# Editing a nanobody against an ABM domain-containing protein

A lone tryptophan marks the site on our target, an ABM domain-containing protein. It lies on a strand among phenylalanines, near a loop with two prolines and a helical stretch rich in charged residues.

The target: MAVVTTFVWPEITPDLYDAARKRVRWEEESPDGCVLHVAWFTADGLNVLDIWESEEHFARFIAGRIEPVLKGEMRVRSAPQPEFFPLHRRFVAPGVSGAA

The starting nanobody: DVQLVESGGGLVQPGGSLRLSCAASGRTFSKYIMGWFRQAPGKEREFIGAIYWSGGVTYYALSEKGRFTISRDNSKNTLYLQMNSLRPEDTAVYYCAARTGFWVWDPEDYDYWGQGTLVTVSS

Modelled complex:
């Protein structure tokens, strides 16, 4: 079943997020099993809400595409502990699509 | 906080098999990515592989794929390493390790370590 995952990532700034997005290309080459990605910033850093078809899809994306770039190239030293919850219901209003 | 203890090491002949266990105590074993590492005498600690939270995803160093299998049993708080087709170069102290967060491949990212179990592969 699909899962909802959330985490806070203190080390990630808006500039670093944008650089990572451009380098990893997750919008142009969508990872298998990604359903929804929402990101915002607070005083605590990057906040993420994702929906994935499974924990396994998330883990493969992180290990295969995120870690080599963010840790290997961009030297992000820490990564957050995600939480996973079963998806209960997803609704997207008509006419909403794509990256914004 | 988690405490880790490896077991199952010993002397084995080339071509043989061995199963290592890593018993975890403390809170919430299922929240840790778990890894296996080894260190041969005079060498740096070497990453073998890691297994994610639910056990559905494993990540192996390319050189070890096919001979070694990592598994976990979250109901028993235990991590396993099955080693097949053992060679003398597999002789090392084997360590289990745990971390929070989702970085996996760098030993410097693992927060908790066992004391190690010695595997000797010799005729």
């Amino acid at each position: 079943m699909a899962v909802v995952t959330t985490f806070v990532w203190p080390e990630i700034t808006p500039d670093l997020y944008d650089a990572a997005r451009k380098r990893v290309r997750w919008e142009e080459e969508s990872p298998d099993g990604c359903v929804l990605h929402v990101a915002w910033f607070t005083a605590d850093g990057l906040n993420v809400l994702d929906i994935w078809e499974s924990e396994e899809h998330f883990a493969r994306f992180i290990a295969g595409r995120i870690e080599p770039v963010l840790k290997g190239e961009m030297r992000v030293r820490s990564a957050p502990q995600p939480e996973f919850f079963p998806l209960h219901r997803r609704f997207v209003a008509p006419g909403v699509s794509g990256a914004a | 906080d988690v405490q880790l203890v490896e077991s199952g090491g010993g002397l084995v002949q080339p071509g043989g098999s061995l199963r290592l266990s890593c018993a975890a105590s403390g809170r919430t074993f299922s929240k840790y990515i778990m890894g296996w590492f080894r260190q041969a005498p005079g060498k740096e600690r070497e990453f073998i592989g890691a297994i994610y939270w639910s056990g559905g995803v494993t990540y192996y160093a390319l050189s070890e794929k096919g001979r070694f299998t990592i598994s976990r049993d979250n109901s028993k708080n235990t991590l396993y390493l099955q080693m097949n087709s053992l060679r003398p170069e597999d002789t090392a102290v084997y360590y289990c390790a745990a971390r929070t967060g989702f970085w996996v491949w760098d030993p410097e990212d693992y927060d908790y370590w066992g004391q190690g179990t010695l595997v000797t592969v010799s005729s």

Numbering runs sequentially along each chain, not by an antibody scheme. The nanobody's CDR2 loop meets the target helix around E55 and A59, while CDR3 reaches target W9, E67 and K71. Every structure and outcome here comes from computation rather than an assay. Each variant edits the running best nanobody, and only improvements carry forward.

## G101→S and D106→N

In CDR3, G101 makes a backbone hydrogen bond to target Q81, and D106 forms a salt bridge with target K71. What happens to predicted binding with G101→S and D106→N? It goes down.

The serine rests against target A79 without the Q81 bond, and the neutral asparagine only grazes K71. Either loss could be responsible.

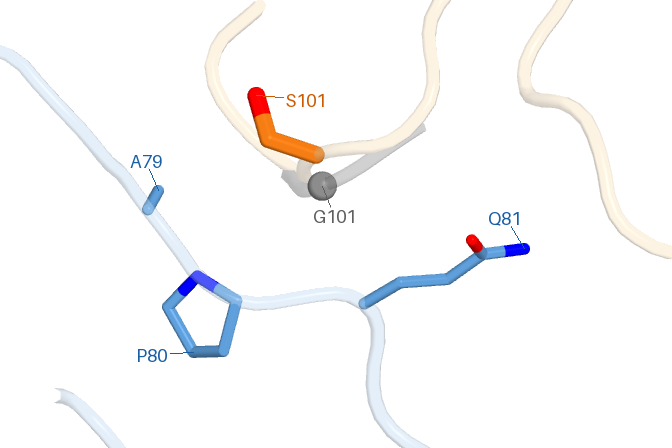
G101→S near target A79, P80 and Q81, with the old side chain gray, the new one orange and target residues blue. Dashes in these pictures mark polar contacts in a single prediction; a bond that most other predictions lack is treated as absent in the text.

## Y52→F and W105→H

Y52 in CDR2 touches target A59, while W105 in CDR3 lies against target E67 and makes a backbone hydrogen bond to it. Do Y52→F and W105→H sacrifice binding strength? No, predicted strength is about the same, and neither edit is kept.

Those contacts survive, and the histidine adds contact with target A63 and another hydrogen bond to E67. The new rings seem to be adequate stand-ins, at least together.

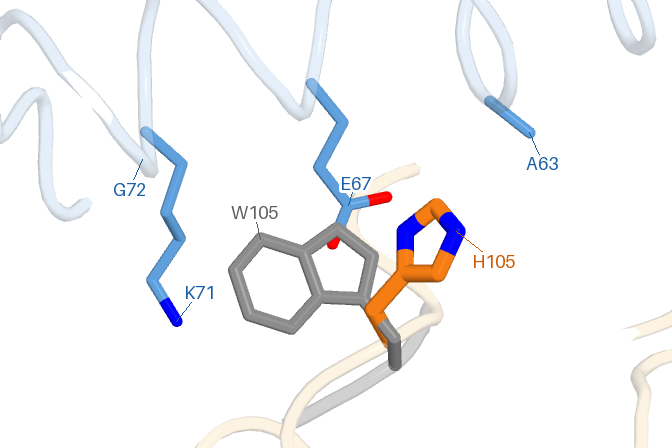
W105→H near target A63, E67 and K71.

## V104→P

The backbone of V104 in CDR3 hydrogen-bonds to target E67. Is the V104→P variant predicted to bind more strongly? No, it appears to bind far more weakly.

No reliable bound arrangement emerges. Proline lacks a backbone NH and restricts loop shape, so it probably disrupts the bond to E67.

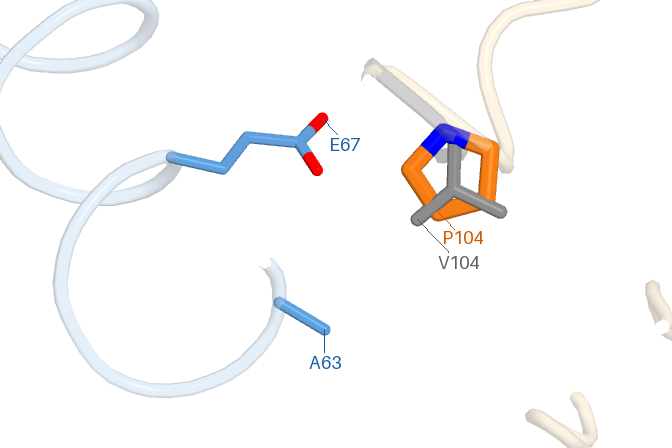
V104→P beside target A63 and E67.

## G56→F

G56 in CDR2 just brushes target E56 and R60. True or false: G56→F is expected to favor binding. False; it would disfavor binding.

The ring finds no consistent partner on the target. It may cost the loop glycine's flexibility while offering nothing in return.

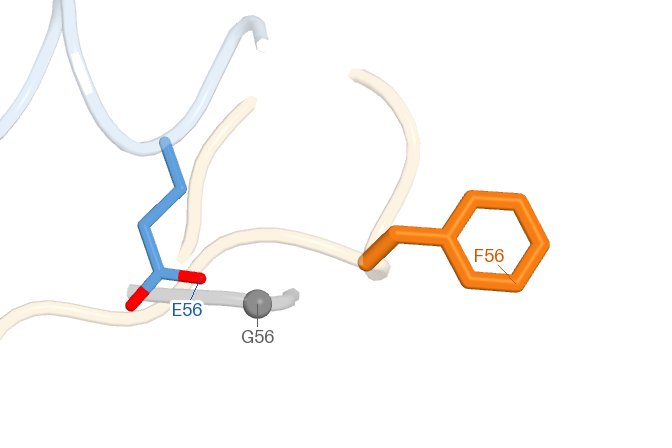
G56→F near target E56.

## F102→L

F102 in CDR3 nestles among target F7, W9, F58, I62, A79, P80 and P82, and shares a backbone hydrogen bond with P80. What happens to modelled binding in the F102→L variant? It drops.

Leucine loses F7, W9 and the hydrogen bond. Although hydrophobic, it seems too small to fill this pocket.

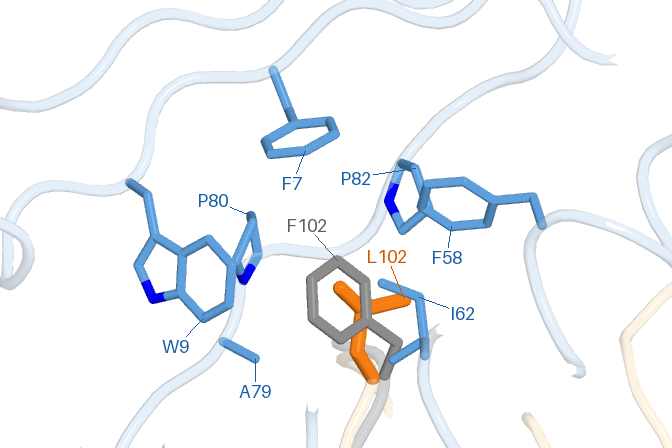
F102→L among target F7, W9, F58 and P80.

## W103→R

W103 in CDR3 contacts target W9, I66, E67, L70, K71, V76, S78 and A79, and hydrogen-bonds to the backbone of V76 and R77. Does W103→R sacrifice predicted strength? Yes, a great deal.

The nanobody can no longer be placed with confidence. A positive charge is plausibly unwelcome among hydrophobic residues and beside target K71.

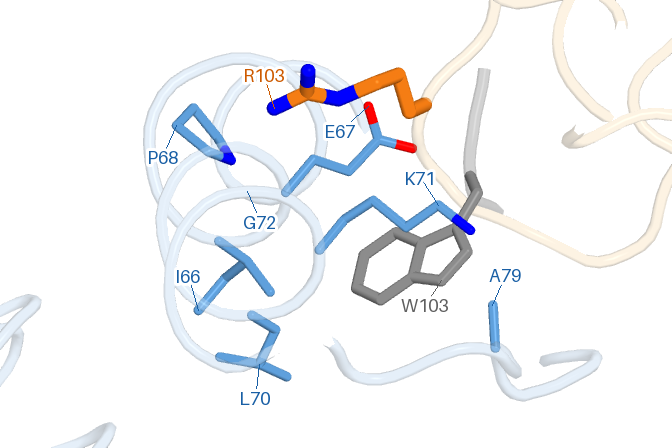
W103→R near target I66, E67, L70 and K71.

## W103→Y

The same tryptophan, wedged between the target's helix and loop, now becomes tyrosine. Is the W103→Y variant predicted to bind more strongly? Yes, and it becomes the running best.

Tyrosine lies against target E67, K71, R77, S78 and A79 and hydrogen-bonds to the backbone of V76 and S78. It gives up W9, I66 and L70, so broader contact is not the explanation. A smaller ring with a hydroxyl may suit the target loop better.

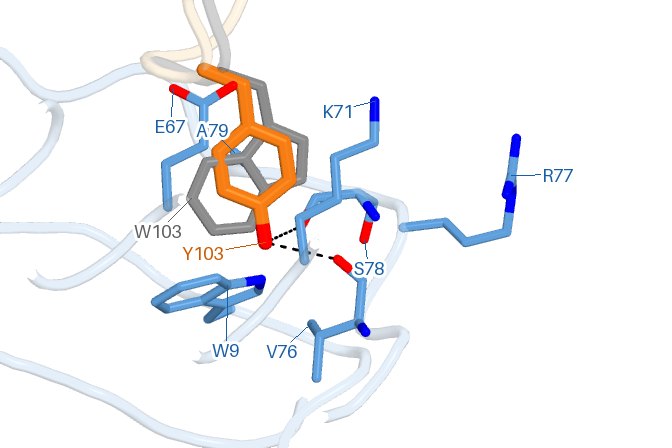
W103→Y among target E67, K71, V76 and S78.

## Y59→L and V104→Y

Y59 in CDR2 leans on target A63, and V104 has only its backbone bond to target E67. True or false: relative to the running best, Y59→L with V104→Y would favor predicted binding. True, and both edits carry forward.

Leucine scarcely reaches A63, but the new tyrosine covers A63 and E67 while keeping the backbone bond. That packing could explain the gain, though this variant cannot separate the two edits.

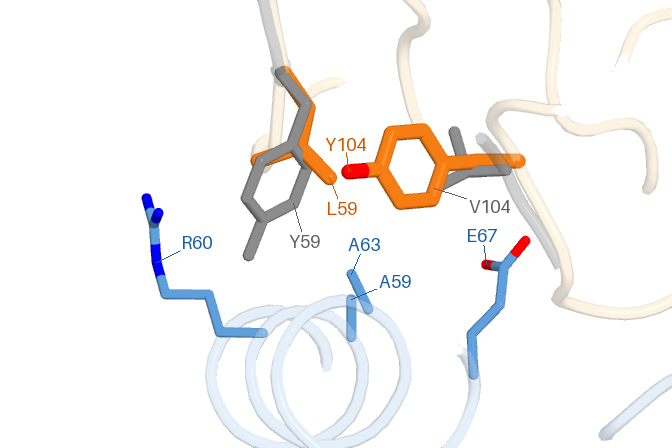
V104→Y and Y59→L near target A59, R60, A63 and E67.

## F102→W

F102 still occupies the pocket lined by target F7, W9 and F58. What does F102→W do to computed binding? It lowers it.

Tryptophan touches the same residues but loses the backbone bond to target P80. The bulkier ring may push the nanobody's backbone out of line.

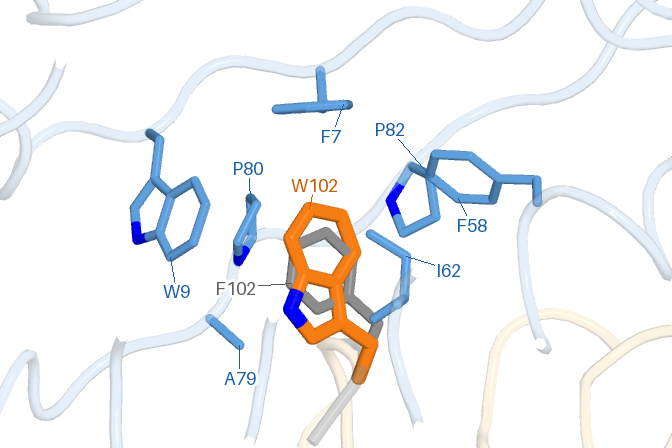
F102→W among target F7, W9, F58 and P80.

## G101→K and Y103→R

G101 bonds to target Q81, while Y103 sits against target E67, K71, S78 and A79. Do G101→K and Y103→R sacrifice binding strength? Yes, the predicted loss is large.

There is no trustworthy complex to inspect. Arginine has already fared badly at position 103, but a long lysine in place of glycine could also contribute.

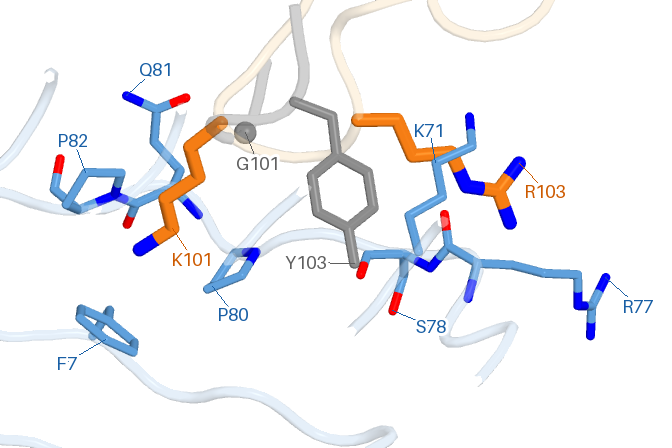
Y103→R and G101→K laid onto the earlier design's pose, near target K71, S78 and Q81.

## G101→L

Here the glycine that bonds to target Q81 changes alone. Is the G101→L variant predicted to bind more strongly? No, it appears much weaker.

Its placement on the target is uncertain. Together with the serine and lysine variants, this suggests that position 101 needs glycine's small size or backbone freedom.

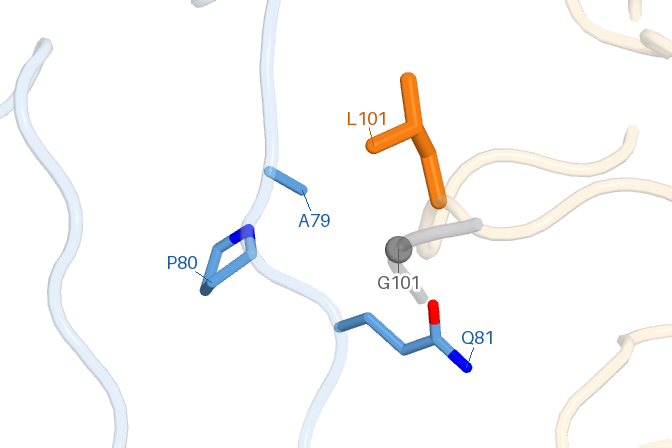
G101→L beside target A79, P80 and Q81.

## S54→Y

S54 in CDR2 hydrogen-bonds to target E55 through both backbone and side chain. True or false: S54→Y is expected to favor binding. False; it would sharply disfavor it.

Tyrosine settles against target E83 and F84 instead, and the nanobody's W53 loses target E55, F58 and F84. The large ring probably displaces CDR2 as well as removing a polar anchor.

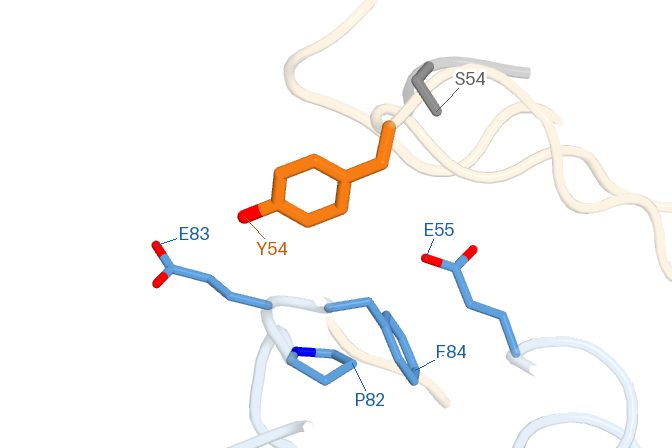
S54→Y near target E55, E83 and F84, with the old binder laid onto the new pose.

## L59→M

L59 makes only glancing contact with target A63. What happens to predicted binding in the L59→M variant? It goes up, giving a new running best.

Methionine restores packing against A63, likely because its flexible, unbranched chain reaches farther than leucine's.

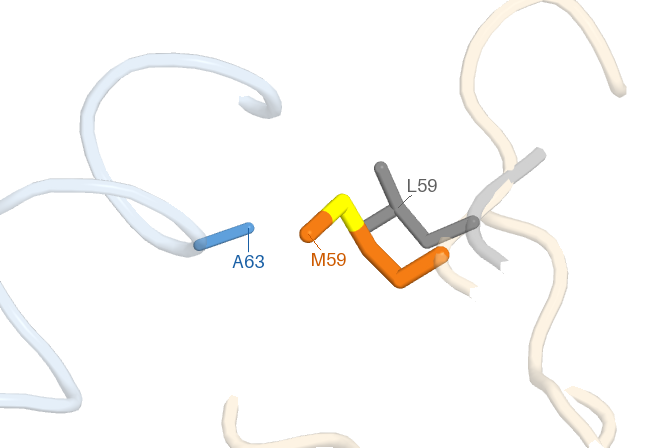
L59→M beside target A63.

## F102→W with M59 in place

F102 retains its pocket and its backbone bond to target P80. Does F102→W cost binding strength in this background? Yes, the prediction is again weaker.

As before, the pocket contacts remain and the P80 bond disappears. Leucine loses that bond too, which suggests that it depends on a side chain of phenylalanine's size and shape.

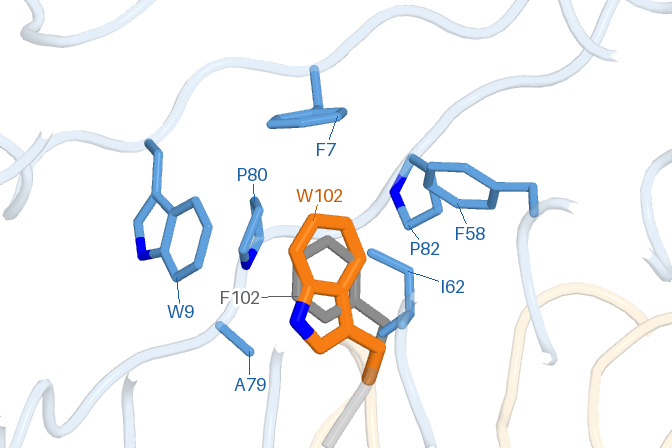
F102→W among target W9, I62, P80 and P82.

## Y103→W and Y104→V

Y103 bonds to the target backbone at V76 and S78, and Y104 covers target A63 and E67. Is a variant with both starting residues restored, Y103→W and Y104→V, predicted to bind more strongly? No, it appears to bind more weakly.

Tryptophan regains target W9, I66 and L70, while valine keeps only the backbone bond to E67. Either reversal may contribute to the decline.

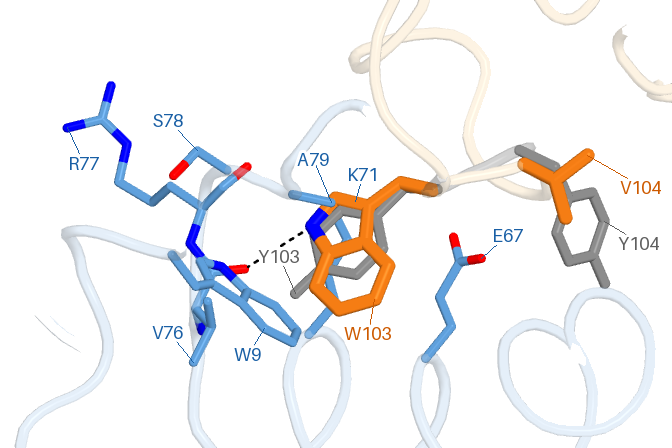
Y103→W and Y104→V near target W9, E67, K71 and S78.

## Y104→V

This time only Y104, lying over target A63 and E67, reverts. True or false: Y104→V would favor modelled binding. False; it would disfavor binding.

The backbone bond remains, but the ring's packing goes, as does a hydrogen bond from nanobody W105 to E67. This isolates a benefit of Y104, which may also steady its neighbor.

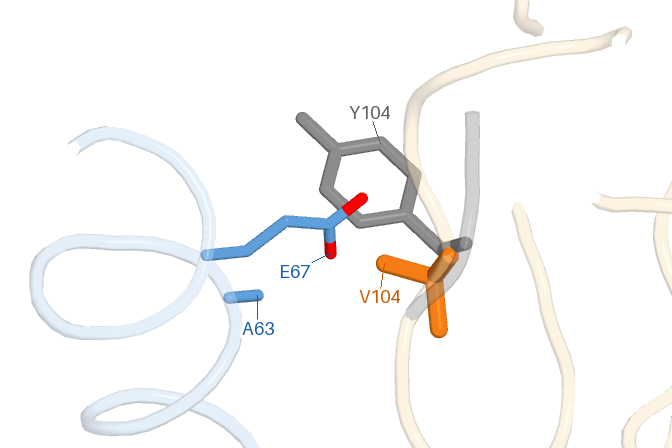
Y104→V beside target A63 and E67.

## Y104→N

The same ring over target A63 and E67 now gives way to a small amide. What happens to predicted binding with Y104→N? It falls steeply.

Asparagine keeps the backbone bond and adds another hydrogen bond to E67, but loses the packing. An exposed hydrogen bond competes with water and may be poor compensation, though the contacts do not explain why the drop exceeds valine's.

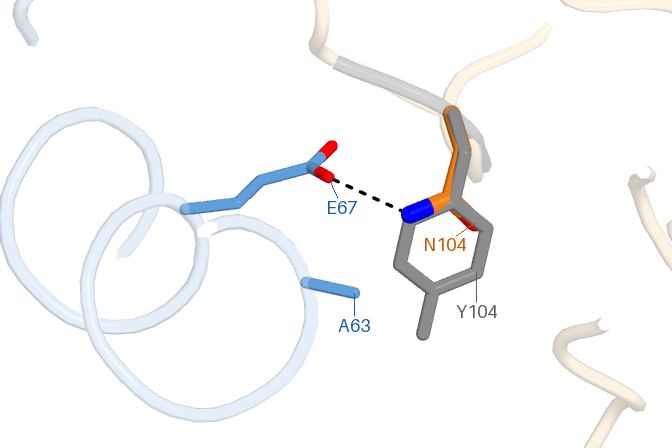
Y104→N beside target A63 and E67.

## F102→W and Y103→W

F102 fills the pocket by target P80, and Y103 lies between target K71 and S78. Do F102→W and Y103→W sacrifice predicted strength? Yes, they do.

W103 reaches target W9 and L70, but W102 lacks the P80 bond, and nanobody W105 shifts from target E67 to K71. Two bulky rings may crowd the loop, and each is also the poorer choice in single-edit comparisons.

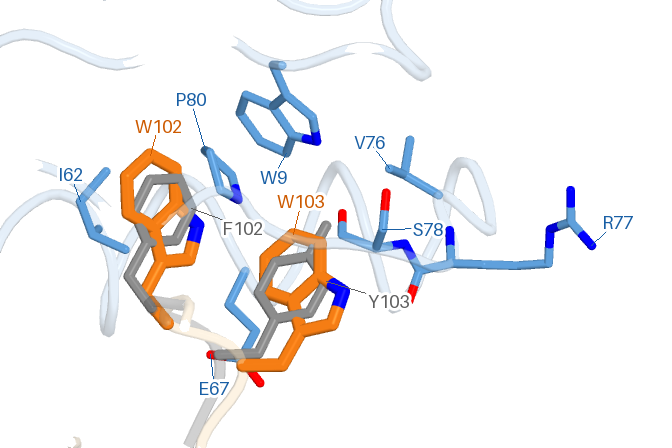
F102→W and Y103→W near target W9, I62, E67 and P80.

## The overall best design

The best design carries Y59→M, W103→Y and V104→Y. It is predicted to bind far better than the starting nanobody, with a confidently modelled interface.

Its sequence: DVQLVESGGGLVQPGGSLRLSCAASGRTFSKYIMGWFRQAPGKEREFIGAIYWSGGVTMYALSEKGRFTISRDNSKNTLYLQMNSLRPEDTAVYYCAARTGFYYWDPEDYDYWGQGTLVTVSS

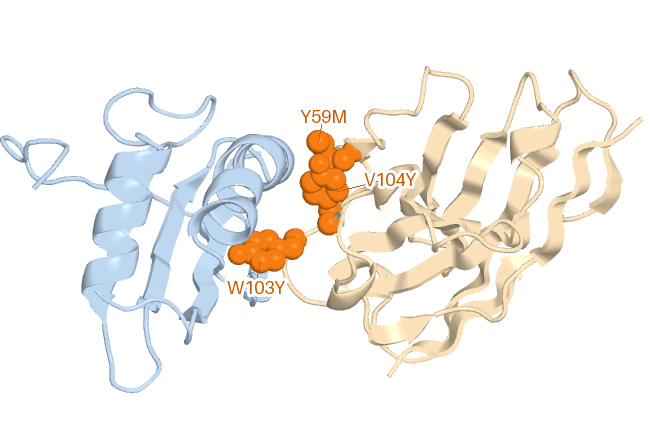
The final complex, with the target pale blue, the binder pale orange and side chains that differ from the start as orange spheres.

## What this target wants

The predictions favor a CDR3 with glycine at 101 followed by well-fitted aromatic rings. Phenylalanine at 102 fills the hydrophobic pocket while preserving the backbone bond to target P80. Tyrosine at 103 bonds to the target loop, and tyrosine at 104 covers target A63 and E67. Position 105 appears more tolerant, and nanobody D106 and D109 pair with target K71, although neither is tested alone.

In CDR2, the predictions favor a small, polar serine at 54 facing target E55, next to the well-packed nanobody W53, and methionine over leucine at 59 to reach target A63.

They disfavor bulk at nanobody positions 54, 56 and 101, leucine or tryptophan at 102, arginine at 103, and proline or small side chains at 104. Fit and intact backbone hydrogen bonds seem to matter more here than touching as much of the target as possible.